A nanobody against a DUF1840 domain-containing protein

An arginine in a loop of the target, a DUF1840 domain-containing protein from Betaproteobacteria, was the most distinctive residue of the site, with much of the nanobody's CDR3 gathered around it. All structures and effects described here were computed, and none was measured by experiment.

Target sequence: MAALVHFESRIGNLIMFRHHATQLLKIMGLSGEVPSAILPDEISVALSRAREHPSLKDSLKDENKPTNNDNNIDLNTRAKPLFDLLERAKSRNCEVMWR

Starting nanobody: QVQLVESGGGLVQAGGSLRLSCAASGSIFRILRMGWYRQAPGKQREVVATSFDGGTTLYADSVKGRFTISRDNDKNTVDLQMNNLKPEDTADYYCRALEYSSGPENDEYWGQGTQVTVSS

A model of the two together, with the target as the first chain:
Amino acid sequence: MAALVHFESRIGNLIMFRHHATQLLKIMGLSGEVPSAILPDEISVALSRAREHPSLKDSLKDENKPTNNDNNIDLNTRAKPLFDLLERAKSRNCEVMWR
Amino acid sequence: QVQLVESGGGLVQAGGSLRLSCAASGSIFRILRMGWYRQAPGKQREVVATSFDGGTTLYADSVKGRFTISRDNDKNTVDLQMNNLKPEDTADYYCRALEYSSGPENDEYWGQGTQVTVSS
Repeated sequence: MAALVHFESRIGNLIMFRHHATQLLKIMGLSGEVPSAILPDEISVALSRAREHPSLKDSLKDENKPTNNDNNIDLNTRAKPLFDLLERAKSRNCEVMWR
Repeated sequence: QVQLVESGGGLVQAGGSLRLSCAASGSIFRILRMGWYRQAPGKQREVVATSFDGGTTLYADSVKGRFTISRDNDKNTVDLQMNNLKPEDTADYYCRALEYSSGPENDEYWGQGTQVTVSS
């Protein structure tokens, strides 16, 4: 079983631990299945859902609660590269696939 | 660089089958994935099937169980076997390859497309 998820697109690549990738995908309202894809016209809704989700409160500002010392700080930190990739994919009209 | 050449499109009756083929040639380094996209008149281009480096595959829900993607690494080809075709499968089908680049972006290649028409 793969411990890593590889997000791949024309405009860049990103590798994440599977646990973090699956959490972020589900927060975006996606199934979390691997492999899968997101189309550029689906990205705005997915990012909006994620940014409004309680698990990522203040994710855009990178503020973290010190009381959640498990993986919550790491999830907020890891969310930024994925959100940046998806924003670029949206602006460039590119799909992103992961495996 | 890389050139993609598609073949196998045509006219077929509903319930029939077609096999599309795509051959990659040129200076090939490392292909991250190869696959098939389609675009019907008045619709957005959609992913049909993808074969990733390492053999994992992904299918659109609308074609699961009817279409099979296969890859021949020795010939650098990717084929799409399309069975039980339906009129809604009518579209221009495009082969696409995504090749790894050490730069900030990967290299993208598209074929010229092949028309599939499914008559009822």

Numbering is sequential along each chain and follows no antibody scheme. The arginine was R10. Elsewhere, the target's E95 paired with the binder's R33 and R96, while CDR2 lay against the target's P35, M97 and R99.

1. The first design combined R33->L + P104->Y + E108->R. In CDR1, R33 had hydrogen-bonded to the backbone of the target's E8, paired with its E95 and rested on its M97. In CDR3, P104 had grazed the target's I11 and G12, and E108 had formed a salt bridge with its R10. The predicted loss was large, and no reliable binding arrangement emerged. Removing one ion pair and turning another into a repulsion was a plausible cause, though the changes could not be separated.

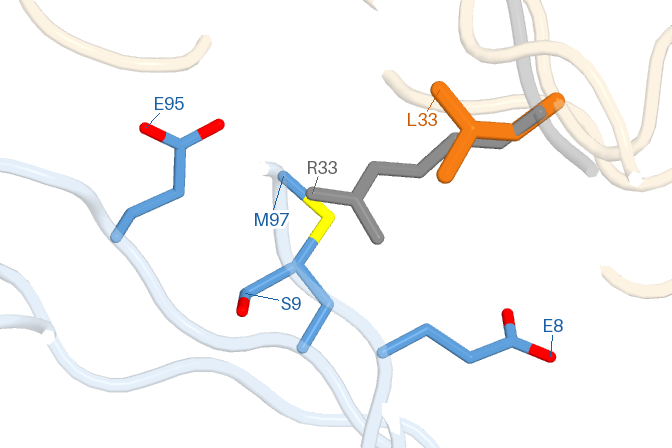
R33->L, with the old side chain in gray, the new one in orange and the target's E8, E95 and M97 in blue. Here and below, any dashes link polar atoms that lie close in one sampled model; the text goes by what most predictions agree on, which may be fewer bonds.

2. E108->D, again made on the starting nanobody, shortened the acid that lay against the target's R10 and paired with it. The modelled interface improved, and this design became the running best. D108 still touched R10 but lacked the salt bridge, so its contacts did not explain the gain.

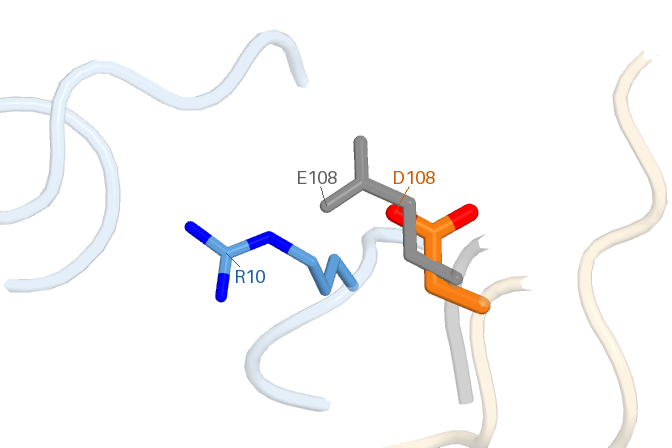
E108->D beside the target's R10.

3. T56->S removed a methyl group from a CDR2 residue that had only brushed the target's P35 and R99. The change was predicted to be advantageous and was kept alongside D108. S56 settled against P35, perhaps because an unbranched side chain could approach the proline ring more closely.

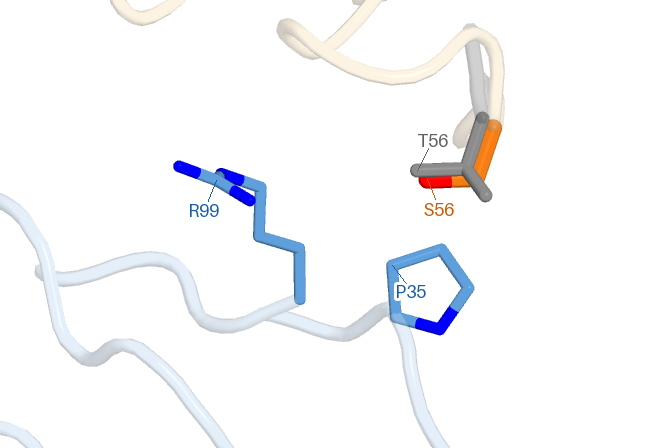
T56->S with the target's P35 and R99.

4. D53->I put a branched hydrocarbon in place of a CDR2 acid that, in the running best, lightly touched the target's R99. The modelled interaction became much weaker. The nanobody adopted a different pose, with I53 against the target's S36. A negative charge near R99 may have helped to orient CDR2 even without close contact.

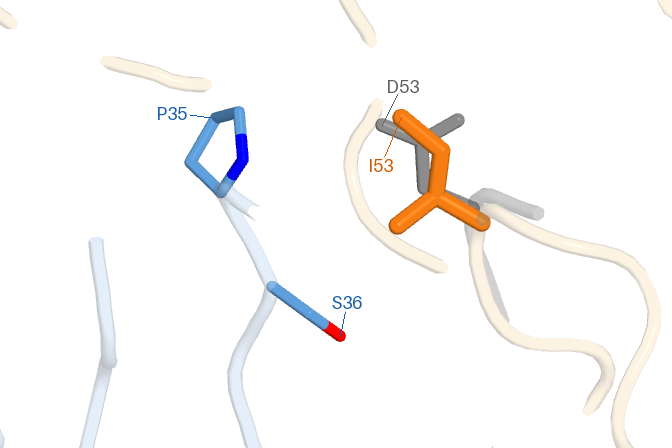
D53->I in an overlay with the target's P35 and S36.

5. P104->L replaced the CDR3 proline that skimmed the target's I11 and G12. The result was a large predicted loss. The binder sat differently, and L104 made only marginal contact with the target's E95. Proline restricts the backbone, so the loop may have needed that restraint in this particular sequence, but the contacts offered no clear explanation.

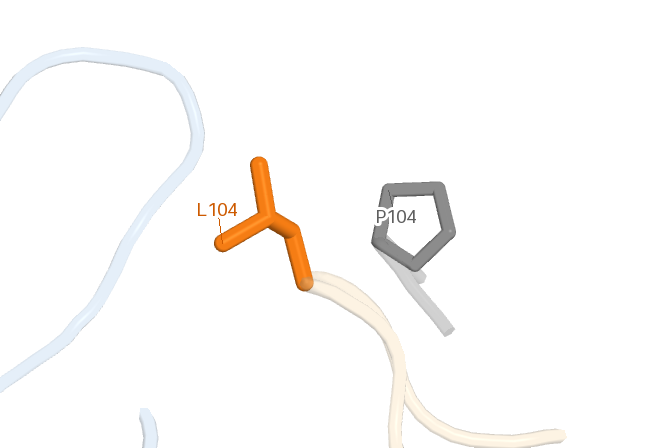
An overlay of the old and new side chains for P104->L.

6. R33->L + L98->N + E105->W altered CDR1 and CDR3 together. R33 had held the target's E8 backbone and M97, L98 had lain against its S9 and R10, and E105 had bridged its R10 and R92 while touching its I11. The modelled interface deteriorated sharply. In a different pose, L33 had no lasting partner, N98 met the target's M97, and W105 spread over its H6, E8, N13 and I15. The new surface presumably could not replace the charged contacts given up, although no single change could be blamed.

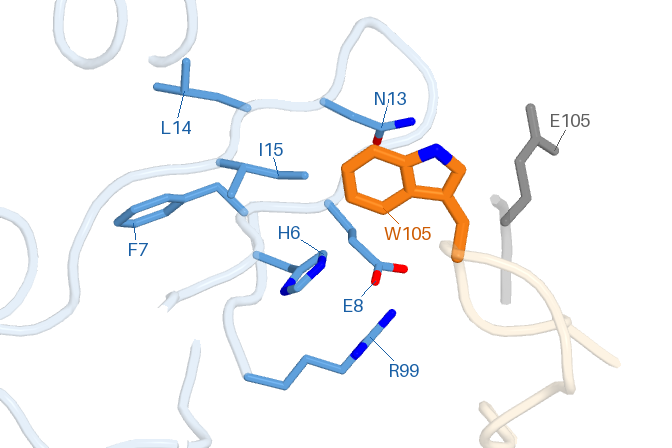
E105->W in an overlay with target residues including H6, E8, N13 and I15.

7. L32->K placed a positive charge where a CDR1 leucine had rested on the target's E8. This was predicted to be severely damaging, and the complex could not be modelled with confidence. A neighbouring acid does not guarantee a useful salt bridge, and the position may have depended on the shape of leucine against the glutamate's carbon chain.

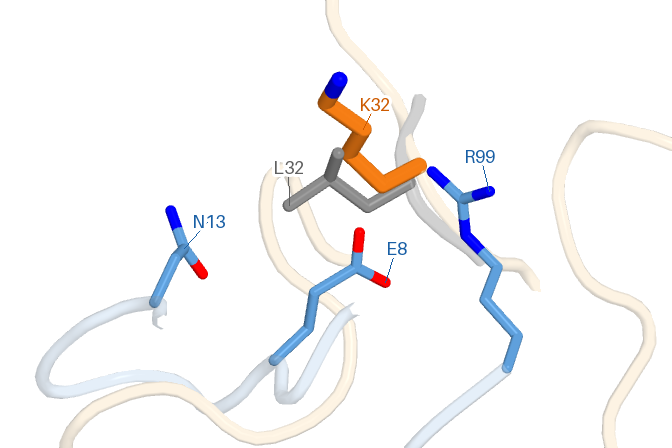
L32->K in an overlay with the target's E8, N13 and R99.

8. D53->S exchanged the acid at the fringe of the target's R99 for a small, neutral, polar residue. A large predicted loss followed. The binder took another pose, in which S53 made a backbone hydrogen bond to the target's S31. Since serine and isoleucine both fared badly, the missing charge was a likelier cause than size.

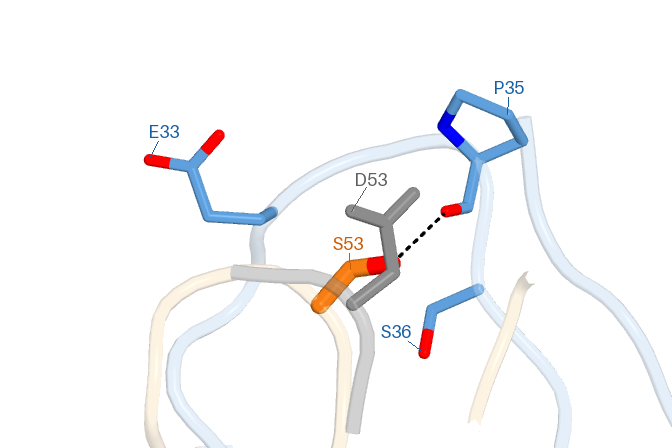
D53->S in an overlay with the target's E33, P35 and S36.

9. R96->K + G103->S + E105->D made three conservative changes in CDR3. R96 had paired with the target's E95 while lying near the like charge of its R10. G103 had no steady partner, and E105 had engaged the target's R10, R92 and I11. The modelled interaction weakened greatly. The pose shifted, none of the new residues held a contact, and the binder's L32 and S56 left the target's E8 and P35. Together, the small changes may have reshaped the loop.

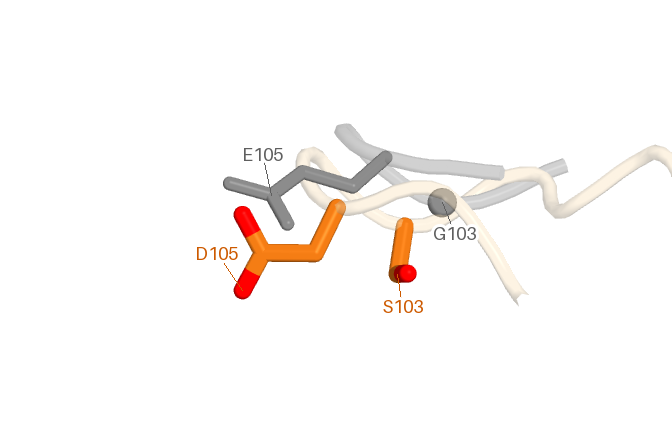
An overlay showing E105->D and G103->S.

10. G54->D + R96->K + P104->L joined a CDR2 change to two seen earlier. G54 had made no lasting contact, R96 had paired with the target's E95 close to its R10, and P104 had grazed its I11 and G12. The modelled interaction became stronger, and all three changes entered the running best. D54 lay against the target's R99 and formed a salt bridge with it, as the binder's D53 now also did. K96 kept the bridge to E95 without crowding R10, L104 touched as lightly as proline had, and the binder's L98 gained contact with the target's E8. Better charge matching was the likely reason, though no change was isolated. Notably, P104->L had been predicted to be very damaging alone, so its effect appeared to depend on context.

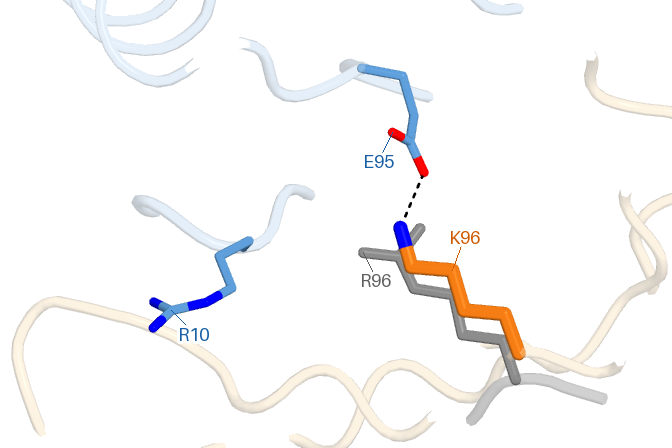
R96->K with the target's R10 and E95.

11. L98->R introduced a long cation where the binder's leucine had fitted against the target's E8, S9 and R10. The predicted loss was severe, leaving no dependable pose. Arginine probably suited this close fit poorly, and repulsion from R10 may have added to the cost.

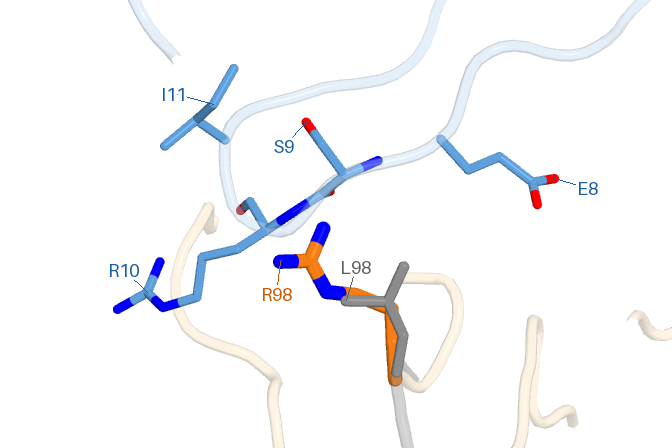
L98->R in an overlay with the target's E8, S9, R10 and I11.

12. E105->D, this time alone, shortened the acid that bridged the target's R10 and R92 and leaned on its I11. The change was predicted to be tolerated, with no clear gain or loss, and the running best kept E105. D105 only just reached those three residues, which suggested that close salt bridges added little here, at least while a negative charge remained nearby.

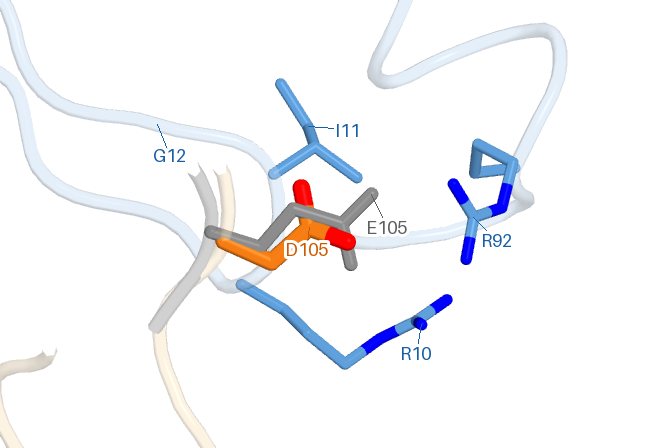
E105->D with the target's R10, I11, G12 and R92.

13. L32->I + L58->P + N106->G involved all three CDRs. L32 had rested on the target's E8, and L58 on its P35 and S36. N106 had lain against the target's R10 and hydrogen-bonded to its N13 and to the backbone of its S9 and R10. The modelled interface deteriorated badly, and no trustworthy pose was found. Proline could have distorted CDR2, glycine removed side-chain hydrogen bonding and isoleucine altered the packing shape, but their shares were unknown.

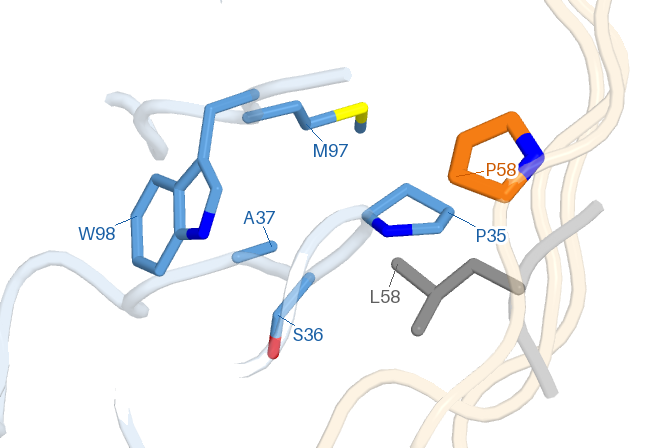
L58->P with target residues including P35, S36 and M97.

14. T57->M lengthened a CDR2 side chain in glancing contact with the target's P35. The modelled interaction was essentially unchanged, and the change was not kept. M57 touched P35 just as faintly, consistent with a position at the margin of the interface.

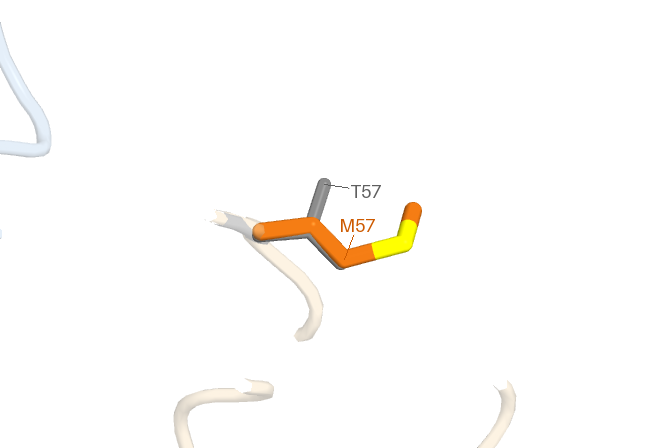
The old and new side chains for T57->M.

15. In S56->D + K96->H + N106->Y, the serine had rested on the target's P35, the lysine had paired with its E95, and the asparagine had bonded to its S9, R10 and N13. The combination was predicted to be highly damaging. D56 merely brushed the target's R99, H96 scarcely reached E95, and Y106 kept the bonds to R10 and N13 but not to S9. The binder's F52 and L98 also lost the target's P35 and E8, respectively. These losses together probably outweighed new contacts elsewhere, such as that of framework Q44 with the target's D41.

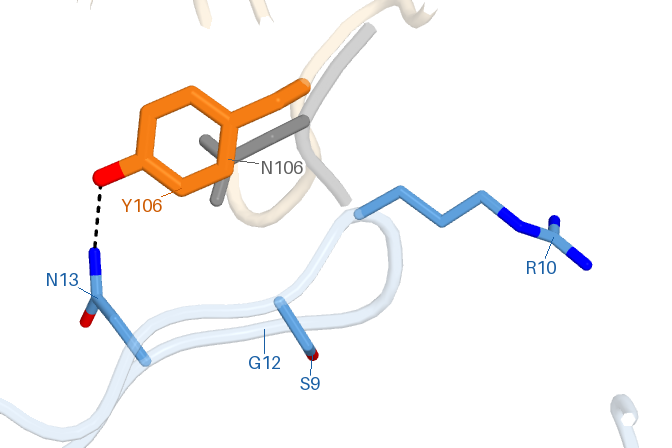
N106->Y with the target's S9, R10, G12 and N13.

16. L98->V put a shorter hydrophobic residue in place of the leucine lying along the target's E8, S9 and R10. The modelled interaction became far weaker, and the binder could not be placed reliably. Taken with the arginine result, this suggested that leucine's reach and shape mattered, and that hydrophobicity alone was insufficient.

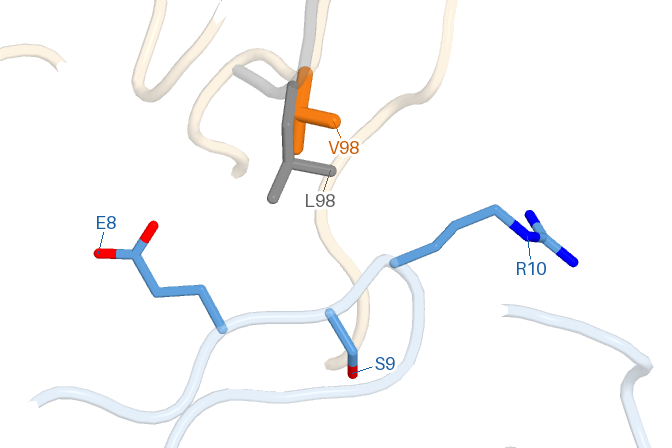
L98->V in an overlay with the target's E8, S9 and R10.

The best overall was design 10, which carried G54->D + T56->S + R96->K + P104->L + E108->D. It represented a large predicted gain over the start, and its interface was modelled with confidence.

Final nanobody: QVQLVESGGGLVQAGGSLRLSCAASGSIFRILRMGWYRQAPGKQREVVATSFDDGSTLYADSVKGRFTISRDNDKNTVDLQMNNLKPEDTADYYCKALEYSSGLENDDYWGQGTQVTVSS

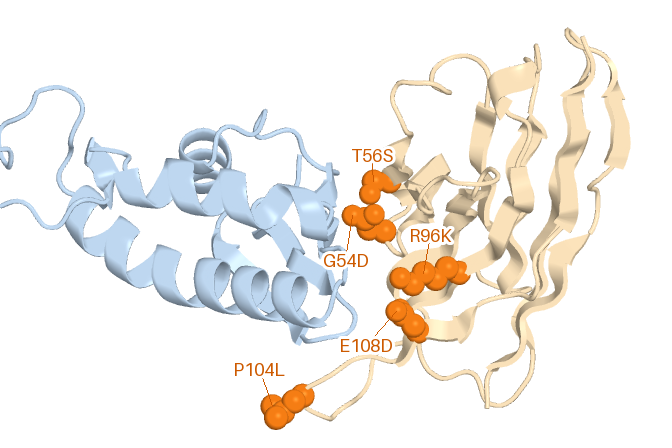
The whole final complex, with the target in pale blue, the binder in pale orange and the side chains that differ from the start as orange spheres.

The predictions favored a binder that matched the target's charges: aspartates at 53 and 54 for the target's R99, lysine at 96 for its E95, and an acid of either length at 105 near its R10 and R92. They preferred aspartate to glutamate at binder position 108 and serine to threonine at 56, while 57 accepted methionine. The binder's L32, R33, L98 and N106 supplied fitted packing and hydrogen bonds along the target's stretch from E8 to N13. Its Y37, F52 and L58 met the target's E95, M97 and P35, respectively, though none was changed alone. The predictions disfavored neutralizing binder position 53, placing a cation at 32 or 98, shortening L98, and replacing several established contacts at once.